A lone tryptophan sits among phenylalanines, leucines and tyrosines in the largely helical binding site of this target, a bacterial hemoglobin. The binder is a 63-residue minibinder. All structures here are computed, and every effect comes from comparing predicted interfaces rather than from measurement.

Target sequence: MRELAPEDEIYARIGEEGFARLVAAFYRRVFDDDILGPMYPRHDMAGAEARLRDFLVGRFGGPQRYIAQRGHPRLRARHMPFKLDLRARDRWVALMEAALAEVQLEPGSAATLRGFFADTATFLMNSG

Starting binder: QSFEEIMERMAEMGLEEFPLEEEDRRVIERYLRKMRAGGSSVSAEESERAREILRRALRHIFL

Structure prediction before any mutation:
Amino acid sequence: MRELAPEDEIYARIGEEGFARLVAAFYRRVFDDDILGPMYPRHDMAGAEARLRDFLVGRFGGPQRYIAQRGHPRLRARHMPFKLDLRARDRWVALMEAALAEVQLEPGSAATLRGFFADTATFLMNSG
Amino acid sequence: QSFEEIMERMAEMGLEEFPLEEEDRRVIERYLRKMRAGGSSVSAEESERAREILRRALRHIFL
Repeated sequence: MRELAPEDEIYARIGEEGFARLVAAFYRRVFDDDILGPMYPRHDMAGAEARLRDFLVGRFGGPQRYIAQRGHPRLRARHMPFKLDLRARDRWVALMEAALAEVQLEPGSAATLRGFFADTATFLMNSG
Repeated sequence: QSFEEIMERMAEMGLEEFPLEEEDRRVIERYLRKMRAGGSSVSAEESERAREILRRALRHIFL
């Protein structure tokens, strides 16, 4: 691998389709996972998939669709009953790594996304 | 990887993209303003509040 793709160029390199394929591969694995599955909105997995896909698209240089769907107080309760422990964090990373391996994105883009996912998963678990 | 490093990276994305209530957004924006000014005026309470707000928002996106 020659070097990491710049974050703001990833959308140009992998497109809507690249993010859609990655997130779909990830959520397919999450749905049946014994640790992560129960943590996700089982009756709205399509919504969860769309939120992550749209966030990543906007985060990595694409159109910013996610902003239009932000923020209801009721979502706070869904977020908080359980902390993301080390076991869940490791599983999250493992499933995302498996999704990355499946979809075969441009190598520089995959490398940048991999680093981002590892950092994000660690943050979700603890404060450092 | 300190919380501050994670927060700075995510602030570069634009906080308006996070699912935050208006009050929570103001807390995060104030925190980031103080951190960009050197961070010496940020109390432990302010840091913990900002951390929890951001973690909650990110869980909505990723979980």

That tryptophan is target W92, and the starting binder reaches it with F62 at the end of helix 3. Binder helices 1 and 3 also meet around target F123. Each design is made from the parent, meaning the best design so far, and compared with it.

## Design 1: positions 18, 21 and 63

The binder mutations are F to S at position 18, E to D at position 21 and L to P at position 63, all in loops. F18 rests against target F55, L63 against target Y40, and E21 has no consistent partner.

The combination is expected to reduce affinity and is dropped. No reliable binding pose emerges. Losing hydrophobic contact is a plausible cause, but the effects cannot be separated.

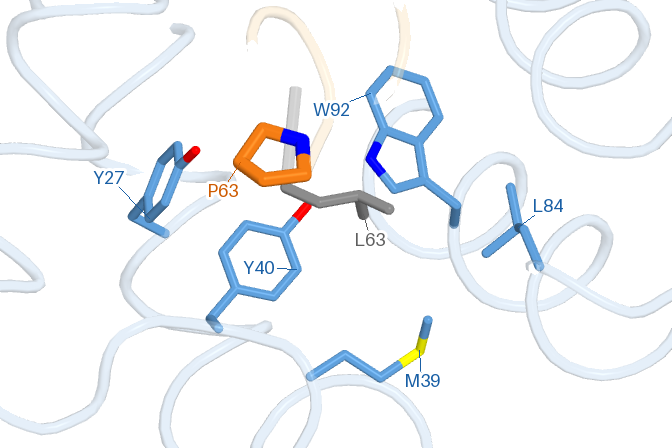
L to P at position 63, overlaid on the parent's pose, with the old side chain gray, the new one orange and target residues including Y40 and W92 blue. Throughout, dashed lines are the polar contacts of just the one model drawn; the text counts only contacts that most of the models share.

## Design 2: positions 18 and 62

This design has F to Y at position 18 and F to W at position 62. Binder F18 touches target F55, while F62 lies among target L52, F55, W92, F116, T120 and L124, its backbone hydrogen-bonded to target Y40.

Reduced affinity is expected, so the parent stays. The binder cannot be placed with confidence. Tryptophan may be too bulky for this pocket, though the added hydroxyl at 18 could also matter.

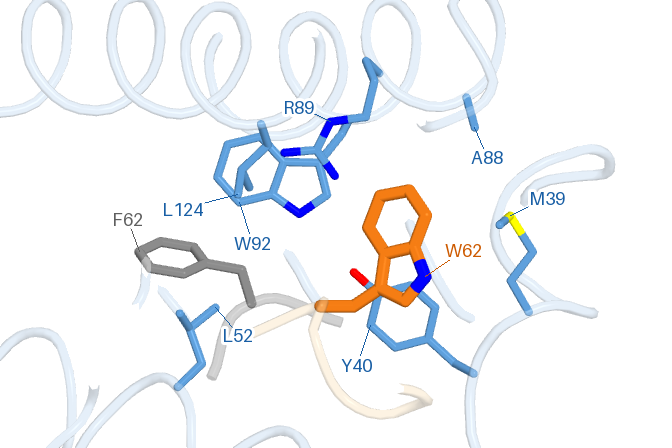
F to W at position 62, with target Y40, L52, W92 and L124.

## Design 3: positions 3, 19 and 62

Here F to W at position 62 comes with F to V at position 3 and P to Y at position 19. Binder F62 occupies the tryptophan pocket, F3 in helix 1 contacts target F123, and loop residue P19 grazes target G71.

These mutations are expected to reduce affinity and are discarded. The pose is again uncertain. The shared tryptophan is a reasonable suspect, but it is never tested alone.

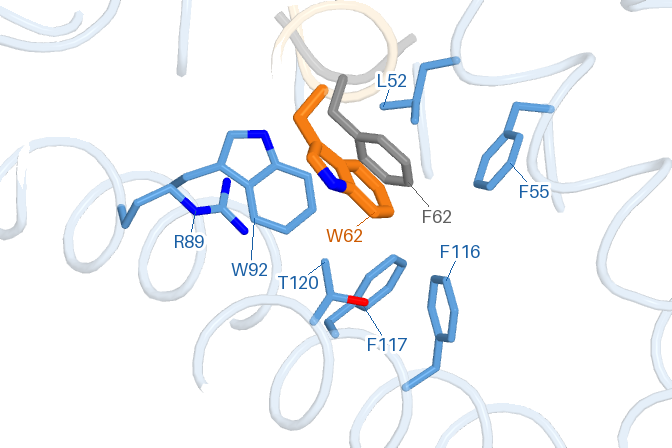
F to W at position 62, with target L52, F55, W92 and F116.

## Design 4: position 63

The single mutation is L to F at position 63, the binder's last residue, where leucine leans on target Y40.

It is expected to enhance affinity, and this design becomes the parent. F63 keeps target Y40, adds target F82, L84 and W92, and makes a backbone hydrogen bond to target R78. The broader ring probably fills an aromatic hollow that leucine only partly occupies. Elsewhere, binder R9 gains a salt bridge to target E7, and binder Q1 loses its hydrogen bond to target D119.

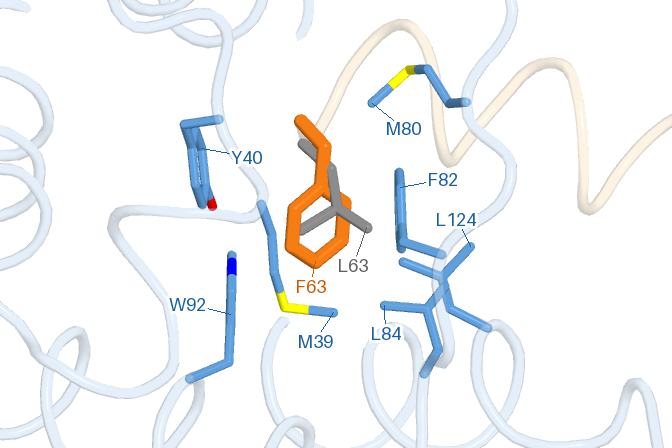
L to F at position 63, with target Y40, F82, L84 and W92.

## Design 5: position 59

In helix 3, R to F at position 59 replaces an arginine that lies against target L84 and hydrogen-bonds to target S127 and the L124 backbone.

Expected affinity hardly changes, and the mutation is not kept. The ring meets target M80 and F82, but binder F62 loses target L124 and binder F63 loses target F82. The gains and losses seem to cancel.

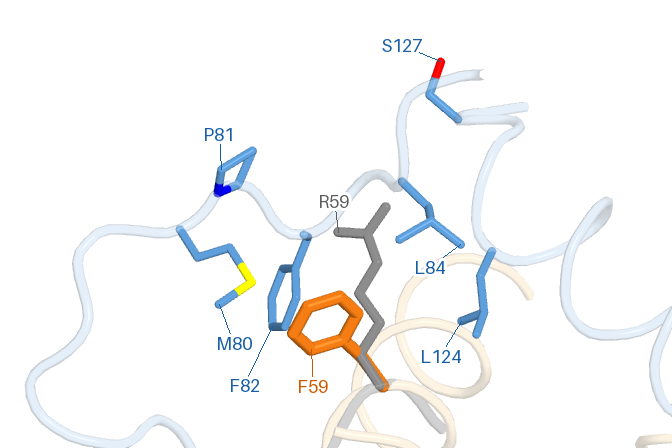
R to F at position 59, with target M80, F82, L84 and S127.

## Design 6: positions 59 and 60

The same R to F at position 59 is paired with H to Y at position 60. Binder H60 touches target L75, and its backbone hydrogen-bonds to target R51.

The pair is expected to leave affinity about the same, so the parent stands. Binder F59 contacts target F82, K83, L84 and L124. Y60 keeps the backbone bond and lies against target R51, P73 and A77. Contacts lost by binder E17, I61 and F62 may offset these additions.

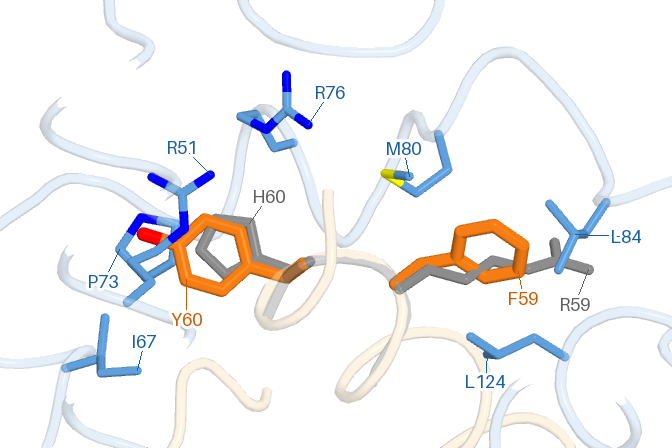
R to F at position 59 and H to Y at position 60, with target R51, P73, L84 and L124.

## Design 7: position 63

F to V at position 63 replaces the ring that contacts target Y40, F82, L84 and W92.

Valine is expected to reduce affinity, and phenylalanine stays. There is no dependable pose to inspect, but the result fits the idea that smaller aliphatic side chains underfill this hollow.

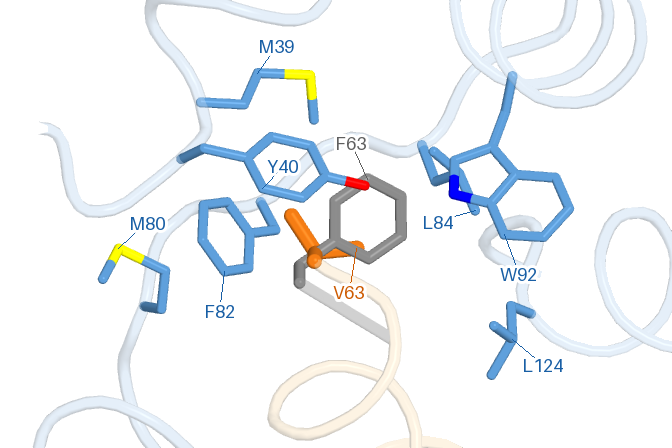
F to V at position 63, with target Y40, F82, L84 and W92.

## Design 8: position 21

E to R at position 21 reverses the charge of a loop residue with no lasting target contact.

No appreciable change in affinity is expected, and the parent is retained. Arginine finds no partner either, while binder H60 loses touch with target L75. Charge probably matters little at this position.

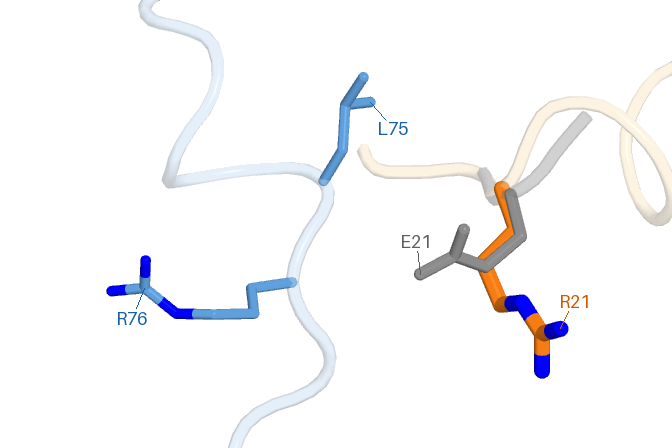
E to R at position 21, with target L75 and R76.

## Design 9: positions 16 and 61

The mutations are E to D at position 16 and I to E at position 61. Binder E16 in helix 1 has no regular partner, whereas I61 in helix 3 sits against target F55 and Y66.

Together they are expected to reduce affinity sharply, and neither is kept. No convincing pose is found. The likelier cause is the carboxylate at 61, since burying a charge against aromatic rings strips away its water with little compensation.

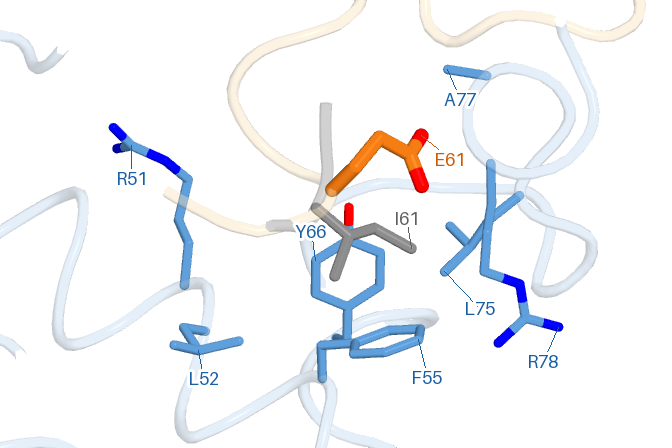
I to E at position 61, with target L52, F55 and Y66.

## Design 10: position 60

H to E at position 60 changes the residue that touches target L75 and bonds through its backbone to target R51.

Affinity is expected to stay roughly level, so histidine remains. E60 preserves the backbone bond and contacts target A77. That bond needs no particular side chain, which may explain why glutamate is tolerated. Binder R59 also gains a hydrogen bond to target N126.

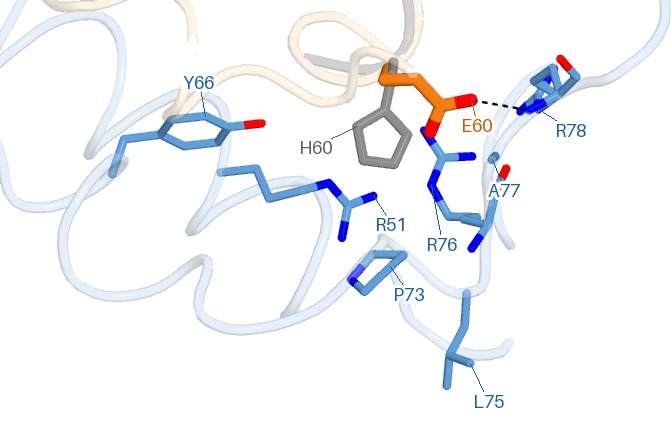
H to E at position 60, with target R51, L75 and A77.

## Design 11: positions 17, 55 and 60

This design combines E to F at position 17, R to F at position 55 and H to Y at position 60. Binder E17 in helix 1 touches target Q64 and I67. R55 in helix 3 lies along target F123, L124 and S127 and hydrogen-bonds to the F123 backbone. H60 contacts target R51 and L75.

The set is expected to enhance affinity greatly and becomes the parent. The pose shifts, with binder F17 against target G58, R59 and Q64, and binder F55 against target F82, L124, S127 and G128. Y60 keeps its backbone bond, contacts target R51, H72, R74 and L75, and hydrogen-bonds to target Q69.

Binder M7 and M10 now reach target F123, and M13 reaches target F116. Binder R9 loses its salt bridge but also leaves the like-charged target R59. Broader hydrophobic packing probably explains the gain, though no single mutation can take the credit.

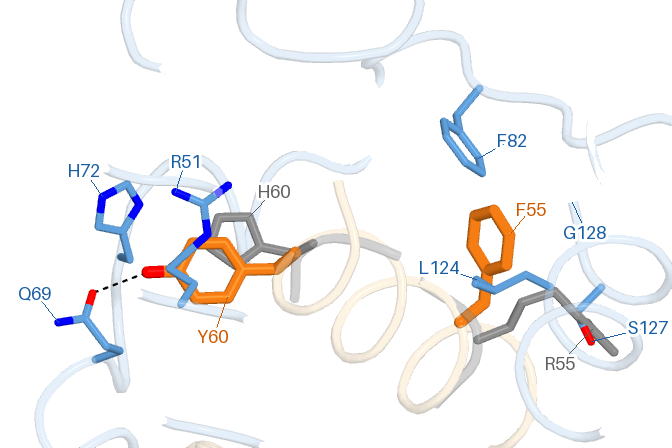
H to Y at position 60 and R to F at position 55, with target R51, Q69, F82 and L124.

## Design 12: position 62

F to I at position 62 replaces a ring surrounded by target L52, F55, W92, F116, F117 and T120.

The expected effect is reduced affinity, so F62 stays. Isoleucine makes backbone hydrogen bonds to target Y27 and Y40, but its packing is limited to target W92 and L124. It apparently leaves part of the pocket empty. Taken with the tryptophan designs, this suggests a pocket sized for phenylalanine.

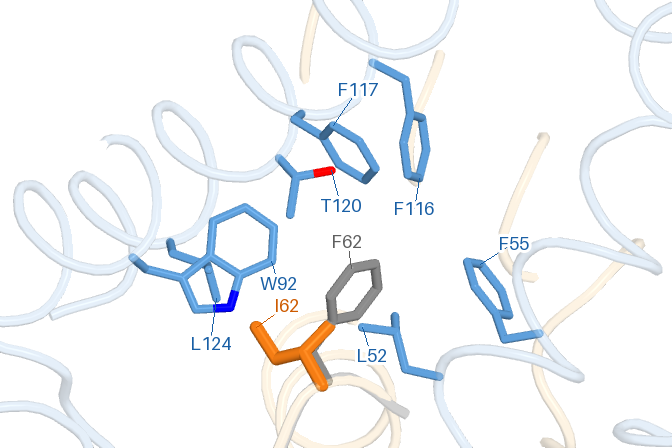
F to I at position 62, with target L52, W92, F116 and F117.

## Design 13: position 61

I to D at position 61 puts an acid where isoleucine rests on target F55.

A large reduction in affinity is expected, and the mutation is rejected. The binder has no trustworthy pose. This single change supports the reading of design 9 that an acid is poorly suited to this nonpolar surface.

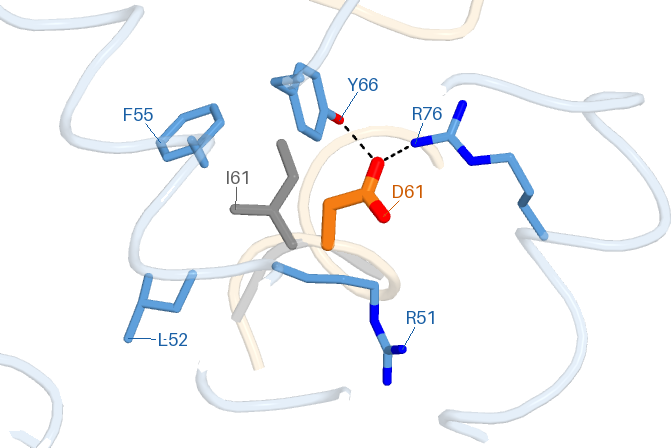
I to D at position 61, with target L52, F55 and Y66.

## Design 14: positions 3 and 56

The mutations are F to Y at position 3 and R to I at position 56. Binder F3 now only brushes target F123, N126 and S127, while R56 in helix 3 lies against target R78.

The pair is expected to enhance affinity and is carried forward. Y3 sits on target F123 and hydrogen-bonds to its backbone, while I56 merely skims target R74 and A77. Binder I6 and M10 gain target T122 and T120 respectively, although some helix 3 contacts go. The benefit could come from the new hydrogen bond, from relieving repulsion between the arginines, or both.

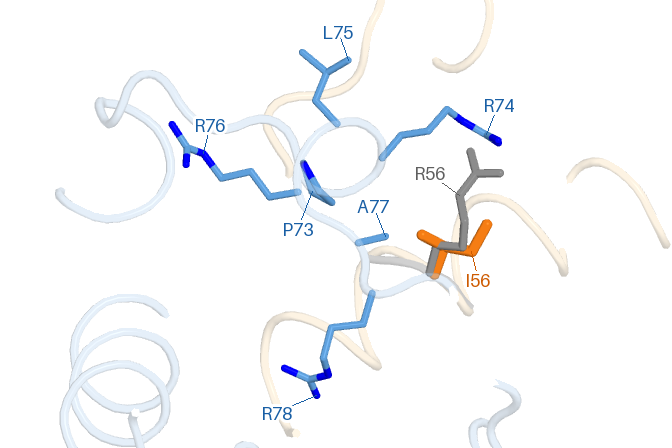
R to I at position 56, with target R74, A77 and R78.

## Design 15: positions 3, 57 and 58

Y to F at position 3 accompanies A to S at position 57 and L to K at position 58. Binder Y3 bonds to the target F123 backbone. In helix 3, A57 touches target P73, and L58 covers target F123 and L124.

These changes are expected to reduce affinity substantially, leaving the parent in place. No reliable pose is obtained. Lysine on a hydrophobic patch is the main suspect, but the other mutations may contribute.

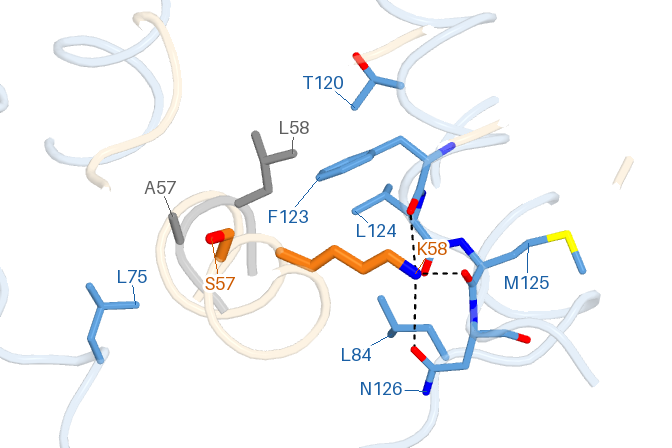
L to K at position 58 and A to S at position 57, with target T120, F123 and L124.

## Design 16: positions 3, 54 and 63

This design has Y to R at position 3, L to I at position 54 and F to I at position 63. Binder Y3 and helix 3's L54 contact target F123, and F63 nestles among target M39, Y40, F82, W92 and L124.

Expected affinity falls steeply, and the set is dropped. I54 retains target F123, but R3 only grazes target N126 and I63 keeps just target Y40. Losing the rings at both ends probably does the damage, in line with leucine and valine at 63.

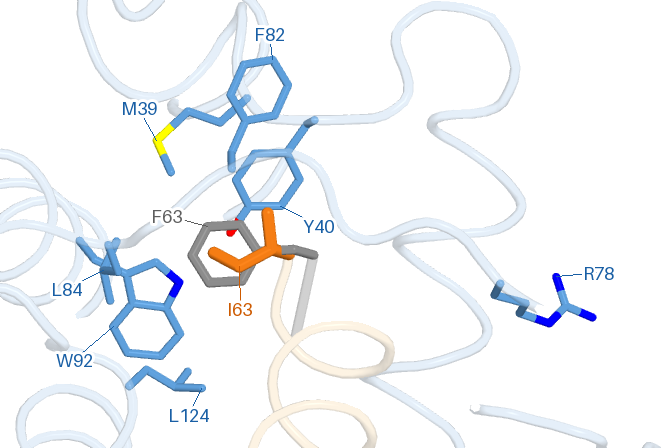
F to I at position 63, with target M39, Y40, F82 and W92.

## Design 17: positions 24 and 60

D to Y at position 24 is paired with Y to V at position 60. Binder D24 in helix 2 has no stable contact, while Y60 lies against target R51 and bonds to it through the backbone.

The pair is expected to reduce affinity strongly and is not kept. Y24 reaches target R78, but V60 loses the backbone bond and scarcely meets the target. Unlike histidine, tyrosine and glutamate, valine branches next to the backbone and may distort this helix end. A cost from Y24 remains possible.

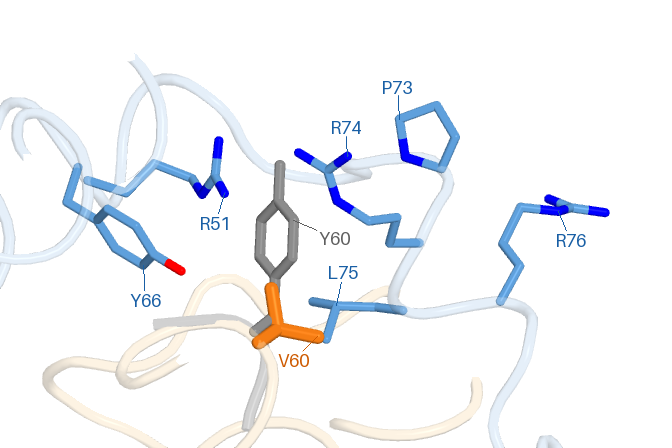
Y to V at position 60, with target R51, Y66 and R74.

## Design 18: position 18

F to N at position 18 replaces the loop ring that contacts target F55.

Much lower affinity is expected, so the parent stays. N18 makes only glancing contact with target A68, binder P19 loses target Y66, and binder Y3 loses its hydrogen bond. The ring probably helps seat the binder, which would also fit the designs with more polar serine or tyrosine here.

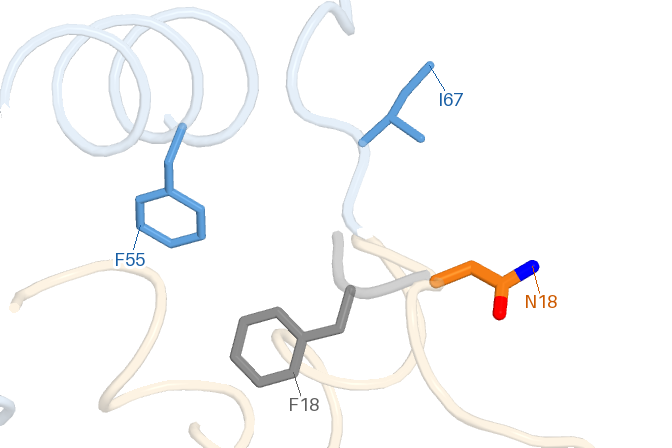
F to N at position 18, with target F55 and I67.

## What the target wants

Design 14 is the best overall, with far higher predicted affinity than the start. It carries Y3, F17, F55, I56, Y60 and F63 as its changes.

Final binder: QSYEEIMERMAEMGLEFFPLEEEDRRVIERYLRKMRAGGSSVSAEESERAREILFIALRYIFF

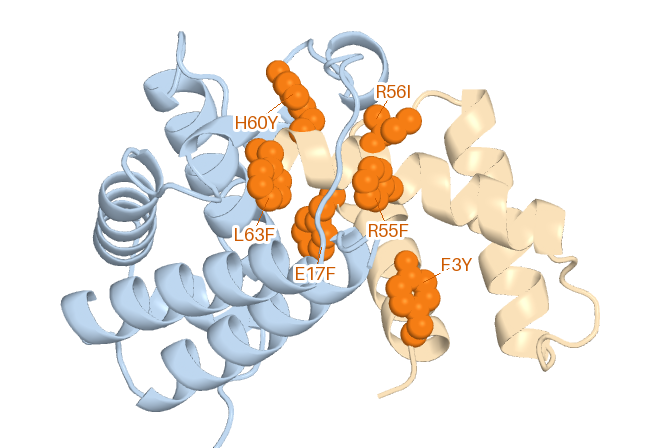
The final complex, with the target pale blue, the binder pale orange and side chains that differ from the start as orange spheres.

The predictions favor a hydrophobic C-terminal anchor, with phenylalanines at binder positions 62 and 63 around target W92 and I61 against target F55 and Y66. Binder F18 covers target F55 as well, and L58 joins helix 1 around target F123. At position 60, the tolerated residues all preserve the backbone bond to target R51. Binder F17, F55 and Y60 are favored as a group, and Y3 and I56 as a pair, while positions 21 and 59 accept the substitutions tried.

The predictions argue against an acid at 61, smaller aliphatic residues at 62 or 63, and a small polar residue at 18. Tryptophan at 62, lysine at 58 and valine at 60 also look unfavorable, although each appears only alongside other mutations.